The target is a TPR repeat protein from Capnocytophaga.

Target sequence: MKKIILIINILMTVLFYGQDINLTIKGAELGYPKAQFNMGVAYERGEGVEQSYEQAAYWYKKAAEQDYVSAQYNLGILYYYGNGVKKSYTQAVYWWKKAAQQNDASAQSVLGLAYYEGEGVEQSYKQAVYWWEKAAEQGIVEAQTNLGIAYINGDGVRRSVKKSIELLRKACEEGSDRACEVLNEIKKRY

Starting minibinder: SAAAEARYTQLERSLELVMVKLPAVRKKREARAGEDSEAAKKLAKEDKLLVRRAKRLQRQMAEARQ

All the structures and outcomes here are computed, with each design judged at its predicted interface rather than measured.

## Step 1: E5D+M19K

On the binder's first helix, E5 forms a salt bridge with the target's R45, and M19 hydrogen bonds through its backbone to the target's Y81. The predicted change in binding for E5D+M19K is a large decrease.

The variant has no reliable pose, so there are no new contacts to read. Aspartate shortens the acid's reach and lysine adds a charge, but either could be responsible. The starting design stays.

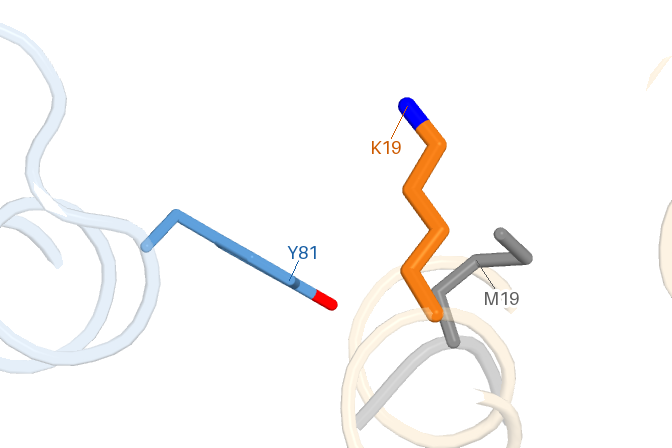
M19K laid onto the earlier design's pose near Y81, with the old side chain gray, the new one orange and target residues blue. In every panel, a dashed line is a polar contact in that particular model; only those that persist from model to model count as bonds in the text.

## Step 2: E5R+R56Q

Binder E5 pairs with target R45, while R56, on the second helix, bridges to target D177 and hydrogen bonds to the backbone of G175. These swaps are predicted to compromise affinity.

R5 finds no lasting partner, and Q56 only grazes G175. Both salt bridges are gone, which probably explains the decline, though their shares can't be separated. Neither swap is kept.

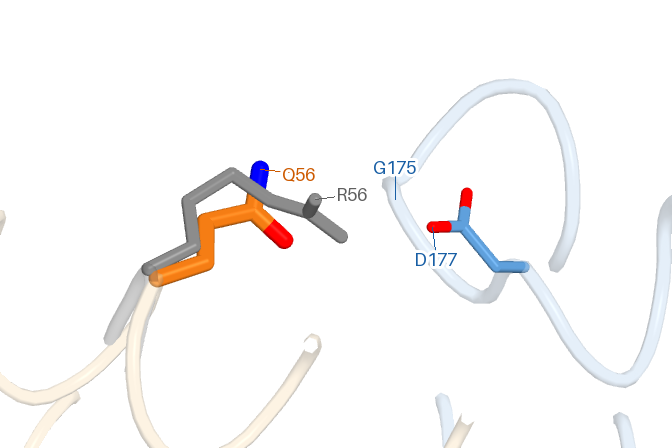
R56Q beside the target's G175 and D177.

## Step 3: E12Q+A24V

Binder E12 also forms a salt bridge with target R45, and further along the first helix A24 rests against target E117. E12Q+A24V renders the binder more potent in the prediction.

Q12 holds R45 with a hydrogen bond, and V24 still sits against E117. Valine's extra carbons may fill that space more snugly, but the swaps arrive together and neither can claim the gain. Both carry forward into the best design so far.

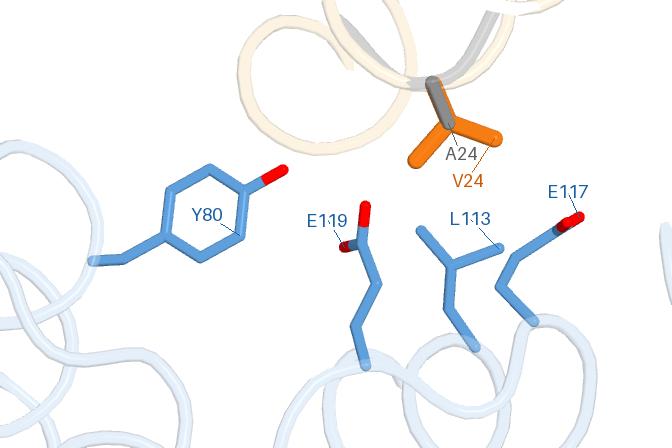
A24V among the target's Y80, L113, E117 and E119.

## Step 4: R52F+R53W

On the second helix, binder R52 brushes target D177, and R53 combines a salt bridge to E142 with a hydrogen bond to the G175 backbone. With R52F+R53W installed, the design is expected to be a far inferior binder.

F52 lies against D177, and W53 spreads across the target's V141, E142, G175 and S176. The rings find surface to cover, but this patch is acidic, and packing seems a poor substitute for R53's polar bonds. Both arginines stay.

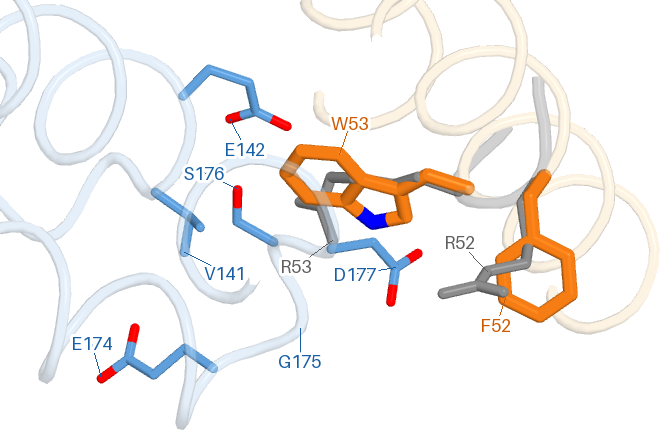
R53W and R52F with the target's V141, E142 and E174 through D177.

## Step 5: L17F+K45Y

Binder L17 nestles against the target's S106, S109 and E142, while binder K45 pairs with target E181. Predicted binding falls sharply with L17F+K45Y.

The model cannot place this variant with confidence. Phenylalanine may be too bulky for leucine's spot, and tyrosine gives up lysine's charge, but this step can't tell those costs apart. The pair is dropped.

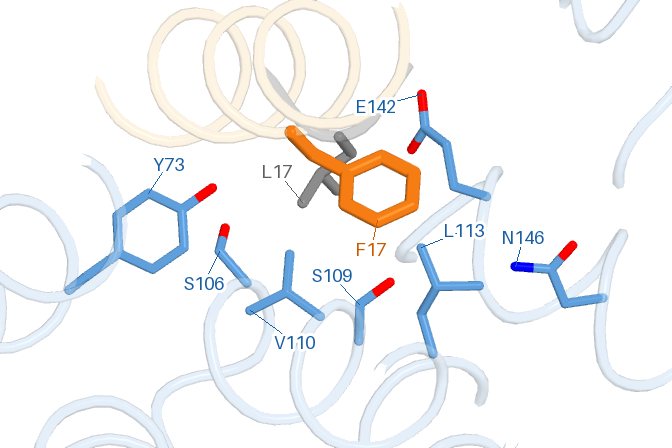
L17F among target residues including S106, S109, V110 and E142.

## Step 6: L49I+R52M

Binder L49 leans on the target's D177 and E181, and R52 makes only glancing contact with D177. The pair of swaps is predicted to weaken affinity.

I49 touches D177, R178 and E181, while M52 has no consistent partner. The contacts don't explain the loss well. Removing a positive charge near an acidic patch could matter, as could isoleucine's weaker preference for helices. Neither swap is kept.

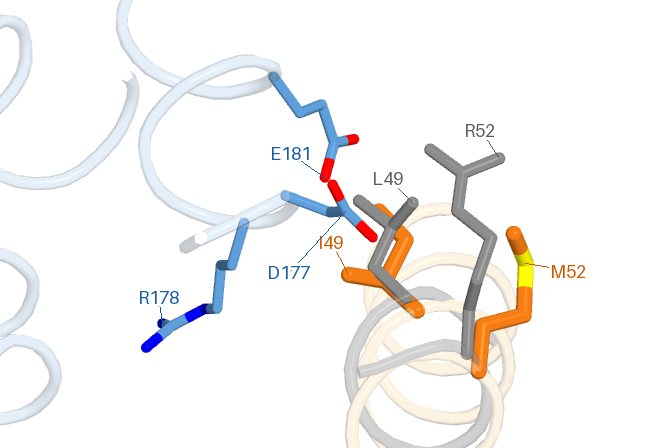
L49I and R52M near the target's D177, R178 and E181.

## Step 7: R7E+K21N

Binder R7 has no regular contact with the target, whereas K21 lies against target L113 and hydrogen bonds to N146. R7E+K21N leaves the binder about as potent as before in the prediction.

E7 is likewise unengaged, and the shorter N21 just skims the target's L113, E142, N146 and R178. Elsewhere, binder L17, L50 and R52 settle against target I140, R178 and D177 respectively, perhaps offsetting the looser fit. The best design so far is unchanged.

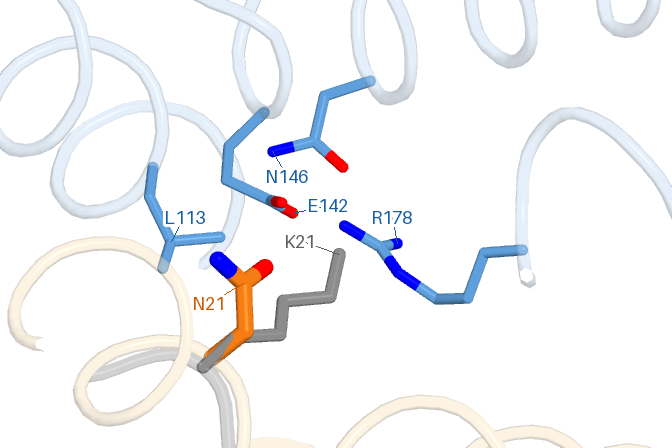
K21N with the target's L113, E142, N146 and R178.

## Step 8: K21E+L49Q

Binder K21 touches target L113 and bonds to N146, and L49 rests on D177 and E181. With K21E+L49Q installed, the model expects a roughly equivalent binder.

E21 keeps lysine's contacts, reaches target E142 and gains a salt bridge with R178. Q49 lies against D177 and R178 but leaves E181. The swaps may cancel, or the new bridge may be worth little so close to the acidic E142. Neither carries forward.

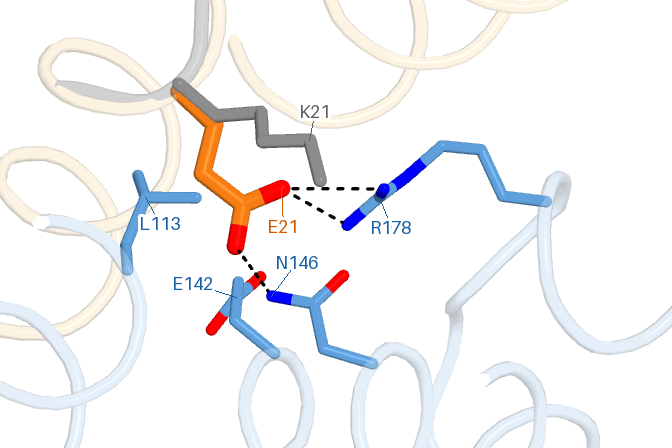
K21E with the target's L113, E142, N146 and R178.

## Step 9: R13H+R65A

Binder R13 lies along the target's Y73 and S106 and forms a salt bridge with D104. Near the binder's far end, R65 pairs with target E47 but also sits close to the like-charged R45. The computed effect of R13H+R65A is a large drop in binding.

H13 still touches Y73 and hydrogen bonds to S106, but the D104 bridge is gone, and A65 has no steady partner. Histidine is shorter than arginine and mostly neutral, so it likely serves D104 poorly, though losing E47 may also count. Both swaps are discarded.

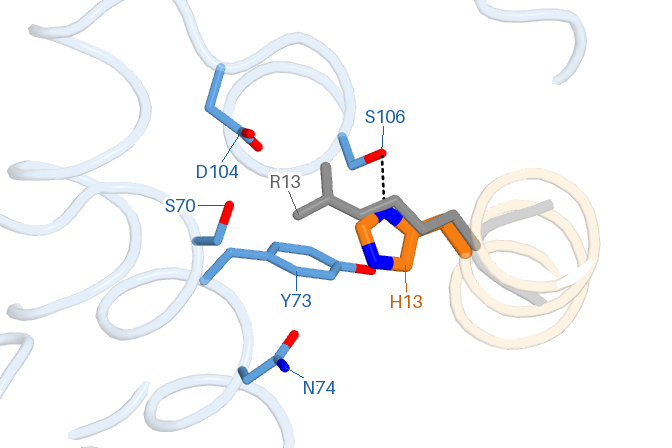
R13H among the target's S70, Y73, N74, D104 and S106.

## Step 10: T9V+E16F

Binder T9 makes light contact with target R45. E16 rests on target Y73 and hydrogen bonds to it, with the like-charged E44 nearby. These mutations are predicted to compromise affinity severely.

No dependable pose emerges. Phenylalanine cannot make glutamate's hydrogen bond and needs more room, which makes it the likelier cause, although T9V isn't cleared. The best design so far stands.

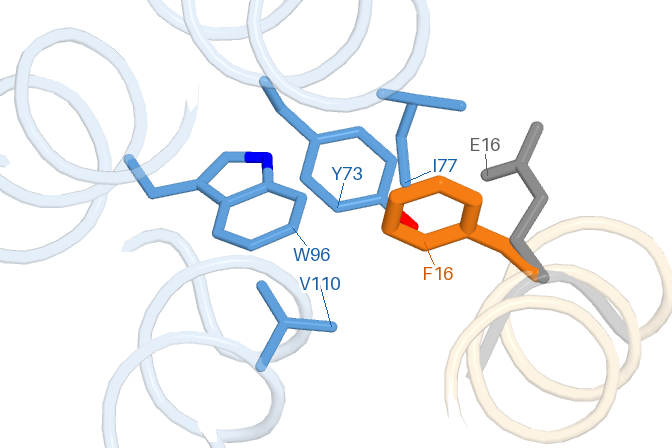
E16F laid onto the earlier design's pose near the target's Y73, I77, W96 and V110.

## Step 11: E16F+L17F

These binder positions are neighbors, with E16 bonded to target Y73 and L17 tucked against S106, S109 and E142. E16F+L17F renders the binder far less potent in the model.

Again the placement is uncertain. Every variant with phenylalanine at either position has fared this way, suggesting that this stretch of helix has little room for extra rings, though neither swap is tested alone. E16 and L17 remain.

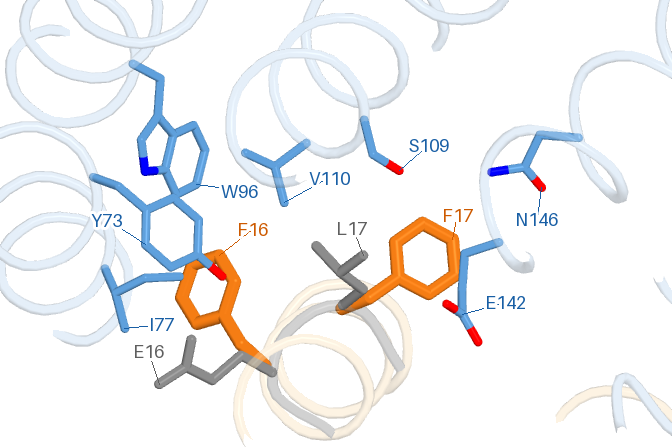
L17F and E16F laid onto the earlier design's pose, with target residues including Y73, W96, S109 and E142.

## Step 12: E16K+R65N

Binder E16 bonds to target Y73 near the acidic E44, and R65 pairs with target E47 near the basic R45. With E16K+R65N installed, the design is predicted to be a much poorer binder.

K16 forms a salt bridge with the target's E44, hydrogen bonds to N74 and touches I77, but lets go of Y73. N65 makes no lasting contact, and binder R13 slips off target S106. Turning a repulsion into an attraction looks appealing, yet the Y73 bond, which phenylalanine couldn't supply either, may matter more. The pair is dropped.

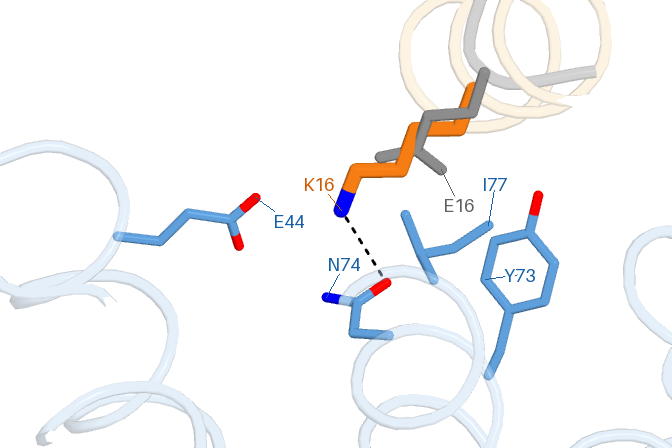
E16K with the target's E44, Y73, N74 and I77.

## Step 13: Q12E+K45R

Binder Q12 hydrogen bonds to target R45, and binder K45 bridges to target E181. The predicted change in binding for Q12E+K45R is essentially none.

E12 restores the original salt bridge, and the new arginine keeps the E181 pairing while also packing against it, though binder Y8 loses touch with target R45. Both swaps preserve their partners, which probably explains the tie. It also hints that V24 mattered more than Q12 in step 3. Neither swap is kept.

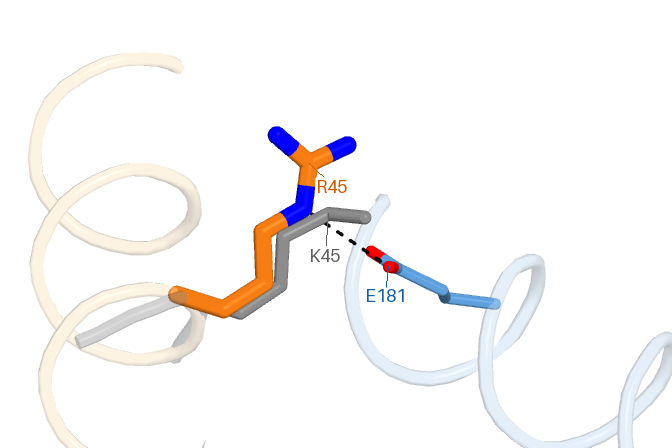
K45R beside the target's E181.

## Step 14: M19L+V20W

Binder M19 and V20 both hydrogen bond through their backbones to target Y81. V20 also bonds this way to Y80, and its side chain fits against Y80 and V110. The swaps are predicted to cut affinity drastically.

The variant yields no trustworthy pose. Tryptophan is far larger than valine and may push the helix away, although a role for M19L can't be excluded. Both original residues stay.

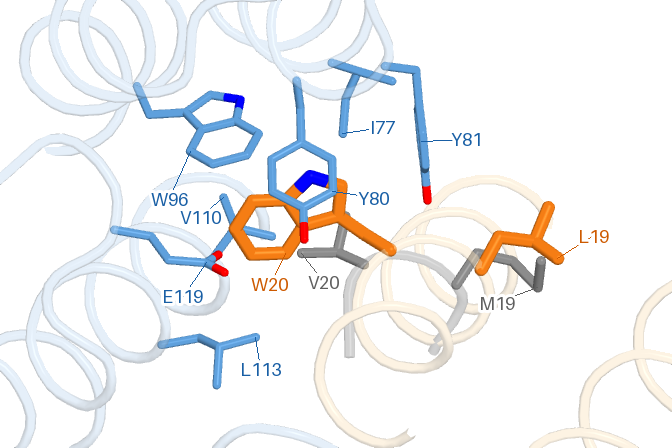
V20W and M19L laid onto the earlier design's pose, with target residues including Y80, Y81, W96 and V110.

## Step 15: K21Q+P23K

Binder K21 touches target L113 and hydrogen bonds to N146, while P23, a proline within the first helix, only grazes target Y80. K21Q+P23K makes the binder more potent, by prediction.

Q21 keeps lysine's contacts and adds packing and a hydrogen bond with target R178. K23 stretches along the target's Y80 and Y81 and bonds to Y89, despite the like-charged K87 nearby. The surroundings shift too: binder L17 reaches target I140, V24 meets L113, and K27 bridges to E119, while the backbone bonds from M19 to Y81 and V20 to Y80 disappear.

Proline disrupts a helix's hydrogen bonding, so replacing it may let this segment reseat. Since the earlier variants with N21 or E21 merely tied, P23K is a plausible driver, but it isn't isolated. Both swaps join the best design so far.

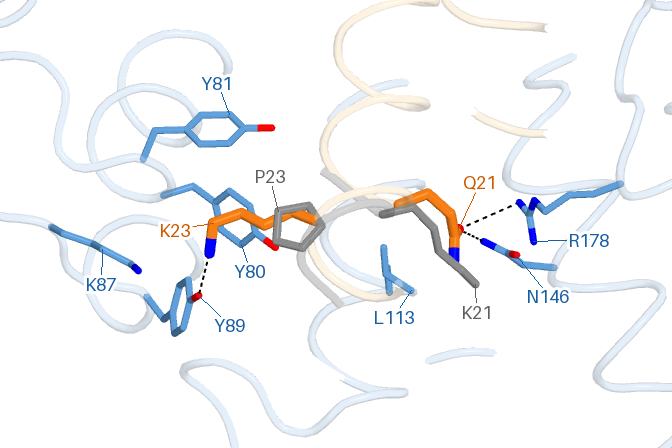
K21Q and P23K with the target's Y80, Y81, K87, Y89, L113, N146 and R178.

## Step 16: K28R+K45A

Binder K28 forms a salt bridge with target E117, and binder K45 both leans on and pairs with target E181. With K28R+K45A installed, the design is expected to bind about equally well.

R28 maintains the E117 bridge. A45 loses E181, and binder R52 drifts off target D177, with little apparent cost. The E181 bridge therefore looks dispensable, which points toward L17F as the trouble in step 5. The swaps aren't carried forward.

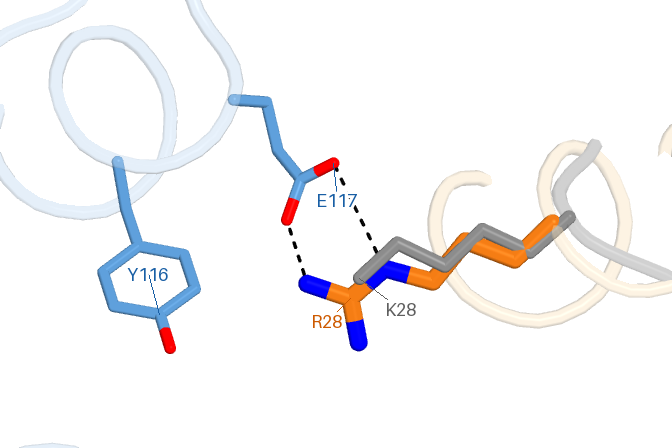
K28R beside the target's Y116 and E117.

## Step 17: Q12Y+V18S

Binder Q12 hydrogen bonds to target R45, and V18 sits against target E142. Predicted binding is about unchanged by Q12Y+V18S.

Y12 trades the hydrogen bond for packing against R45, a common arrangement for an aromatic ring and an arginine. The smaller S18 hardly reaches E142. Both positions seem forgiving, and the best design so far stays.

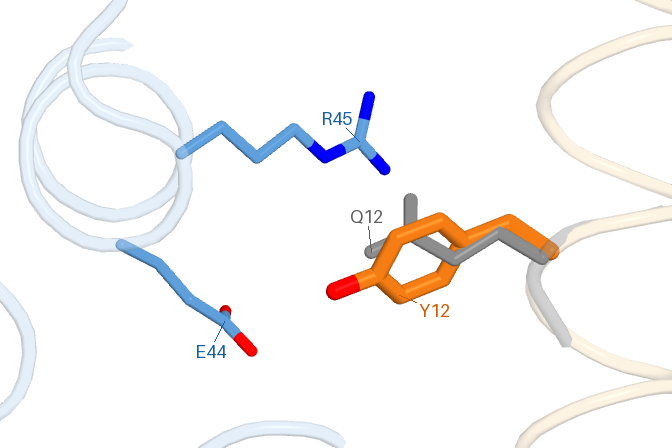
Q12Y near the target's E44 and R45.

## Step 18: Q12D+R65N

Binder Q12 bonds to target R45, and R65 sits between attraction to target E47 and repulsion from R45. These swaps are predicted to leave affinity about where it was.

D12 forms a salt bridge with R45, N65 has no regular partner, and binder R53 gains a backbone hydrogen bond with target D177. Losing R65 appears cheap, perhaps because its repulsion goes too. That makes R13H and E16K the likelier causes of the drops in steps 9 and 12. Neither swap is kept.

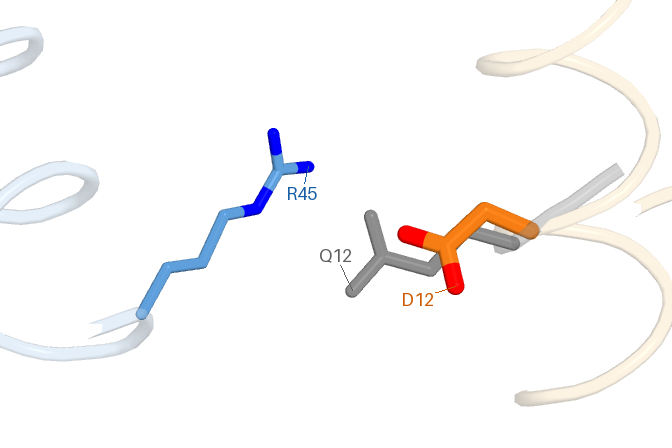
Q12D beside the target's R45.

## What this target wants

The best design overall comes from step 15 and carries E12Q+K21Q+P23K+A24V. It has a confidently modelled interface and is predicted to bind far better than the start.

Final sequence: SAAAEARYTQLQRSLELVMVQLKVVRKKREARAGEDSEAAKKLAKEDKLLVRRAKRLQRQMAEARQ

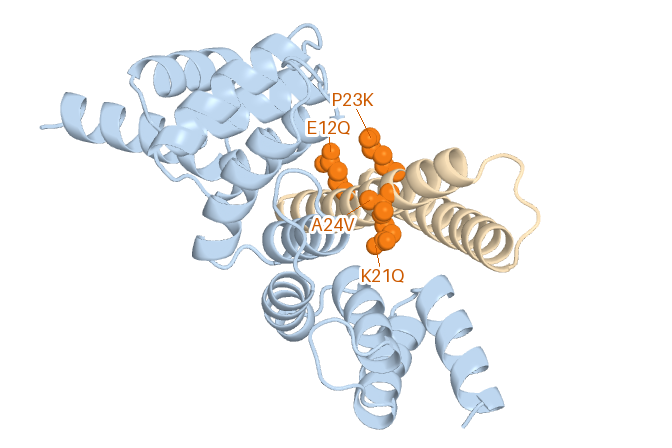
The final complex, with the target pale blue, the binder pale orange and the side chains that differ from the start as orange spheres.

Since every step pairs two swaps, preferences at single positions are inferences. The predictions favor a first helix anchored by binder R13, long and positive for target D104, and E16, which accepts a hydrogen bond from target Y73. Beside them, L17 and V20 appear to need modestly sized hydrophobic side chains. Further along, the favored combination is a neutral, polar Q21 for the target's N146 and R178, lysine in place of proline at 23 for its tyrosines, and valine at 24 against L113 and E117.

On the second helix, the predictions favor arginines at 52, 53 and 56, facing the target's acidic E142 and D177 and the backbone of G175. Binder positions 7, 12, 18, 45 and 65 look more flexible, and either lysine or arginine serves at 28.

The modelled results argue against large rings at binder positions 16, 17, 20 and 53, against reversing the charge at 16 and possibly 5, and against stripping positive charge from 13 or the second helix's arginine cluster. A new salt bridge alone is no promise of better predicted binding, especially when it costs an existing hydrogen bond.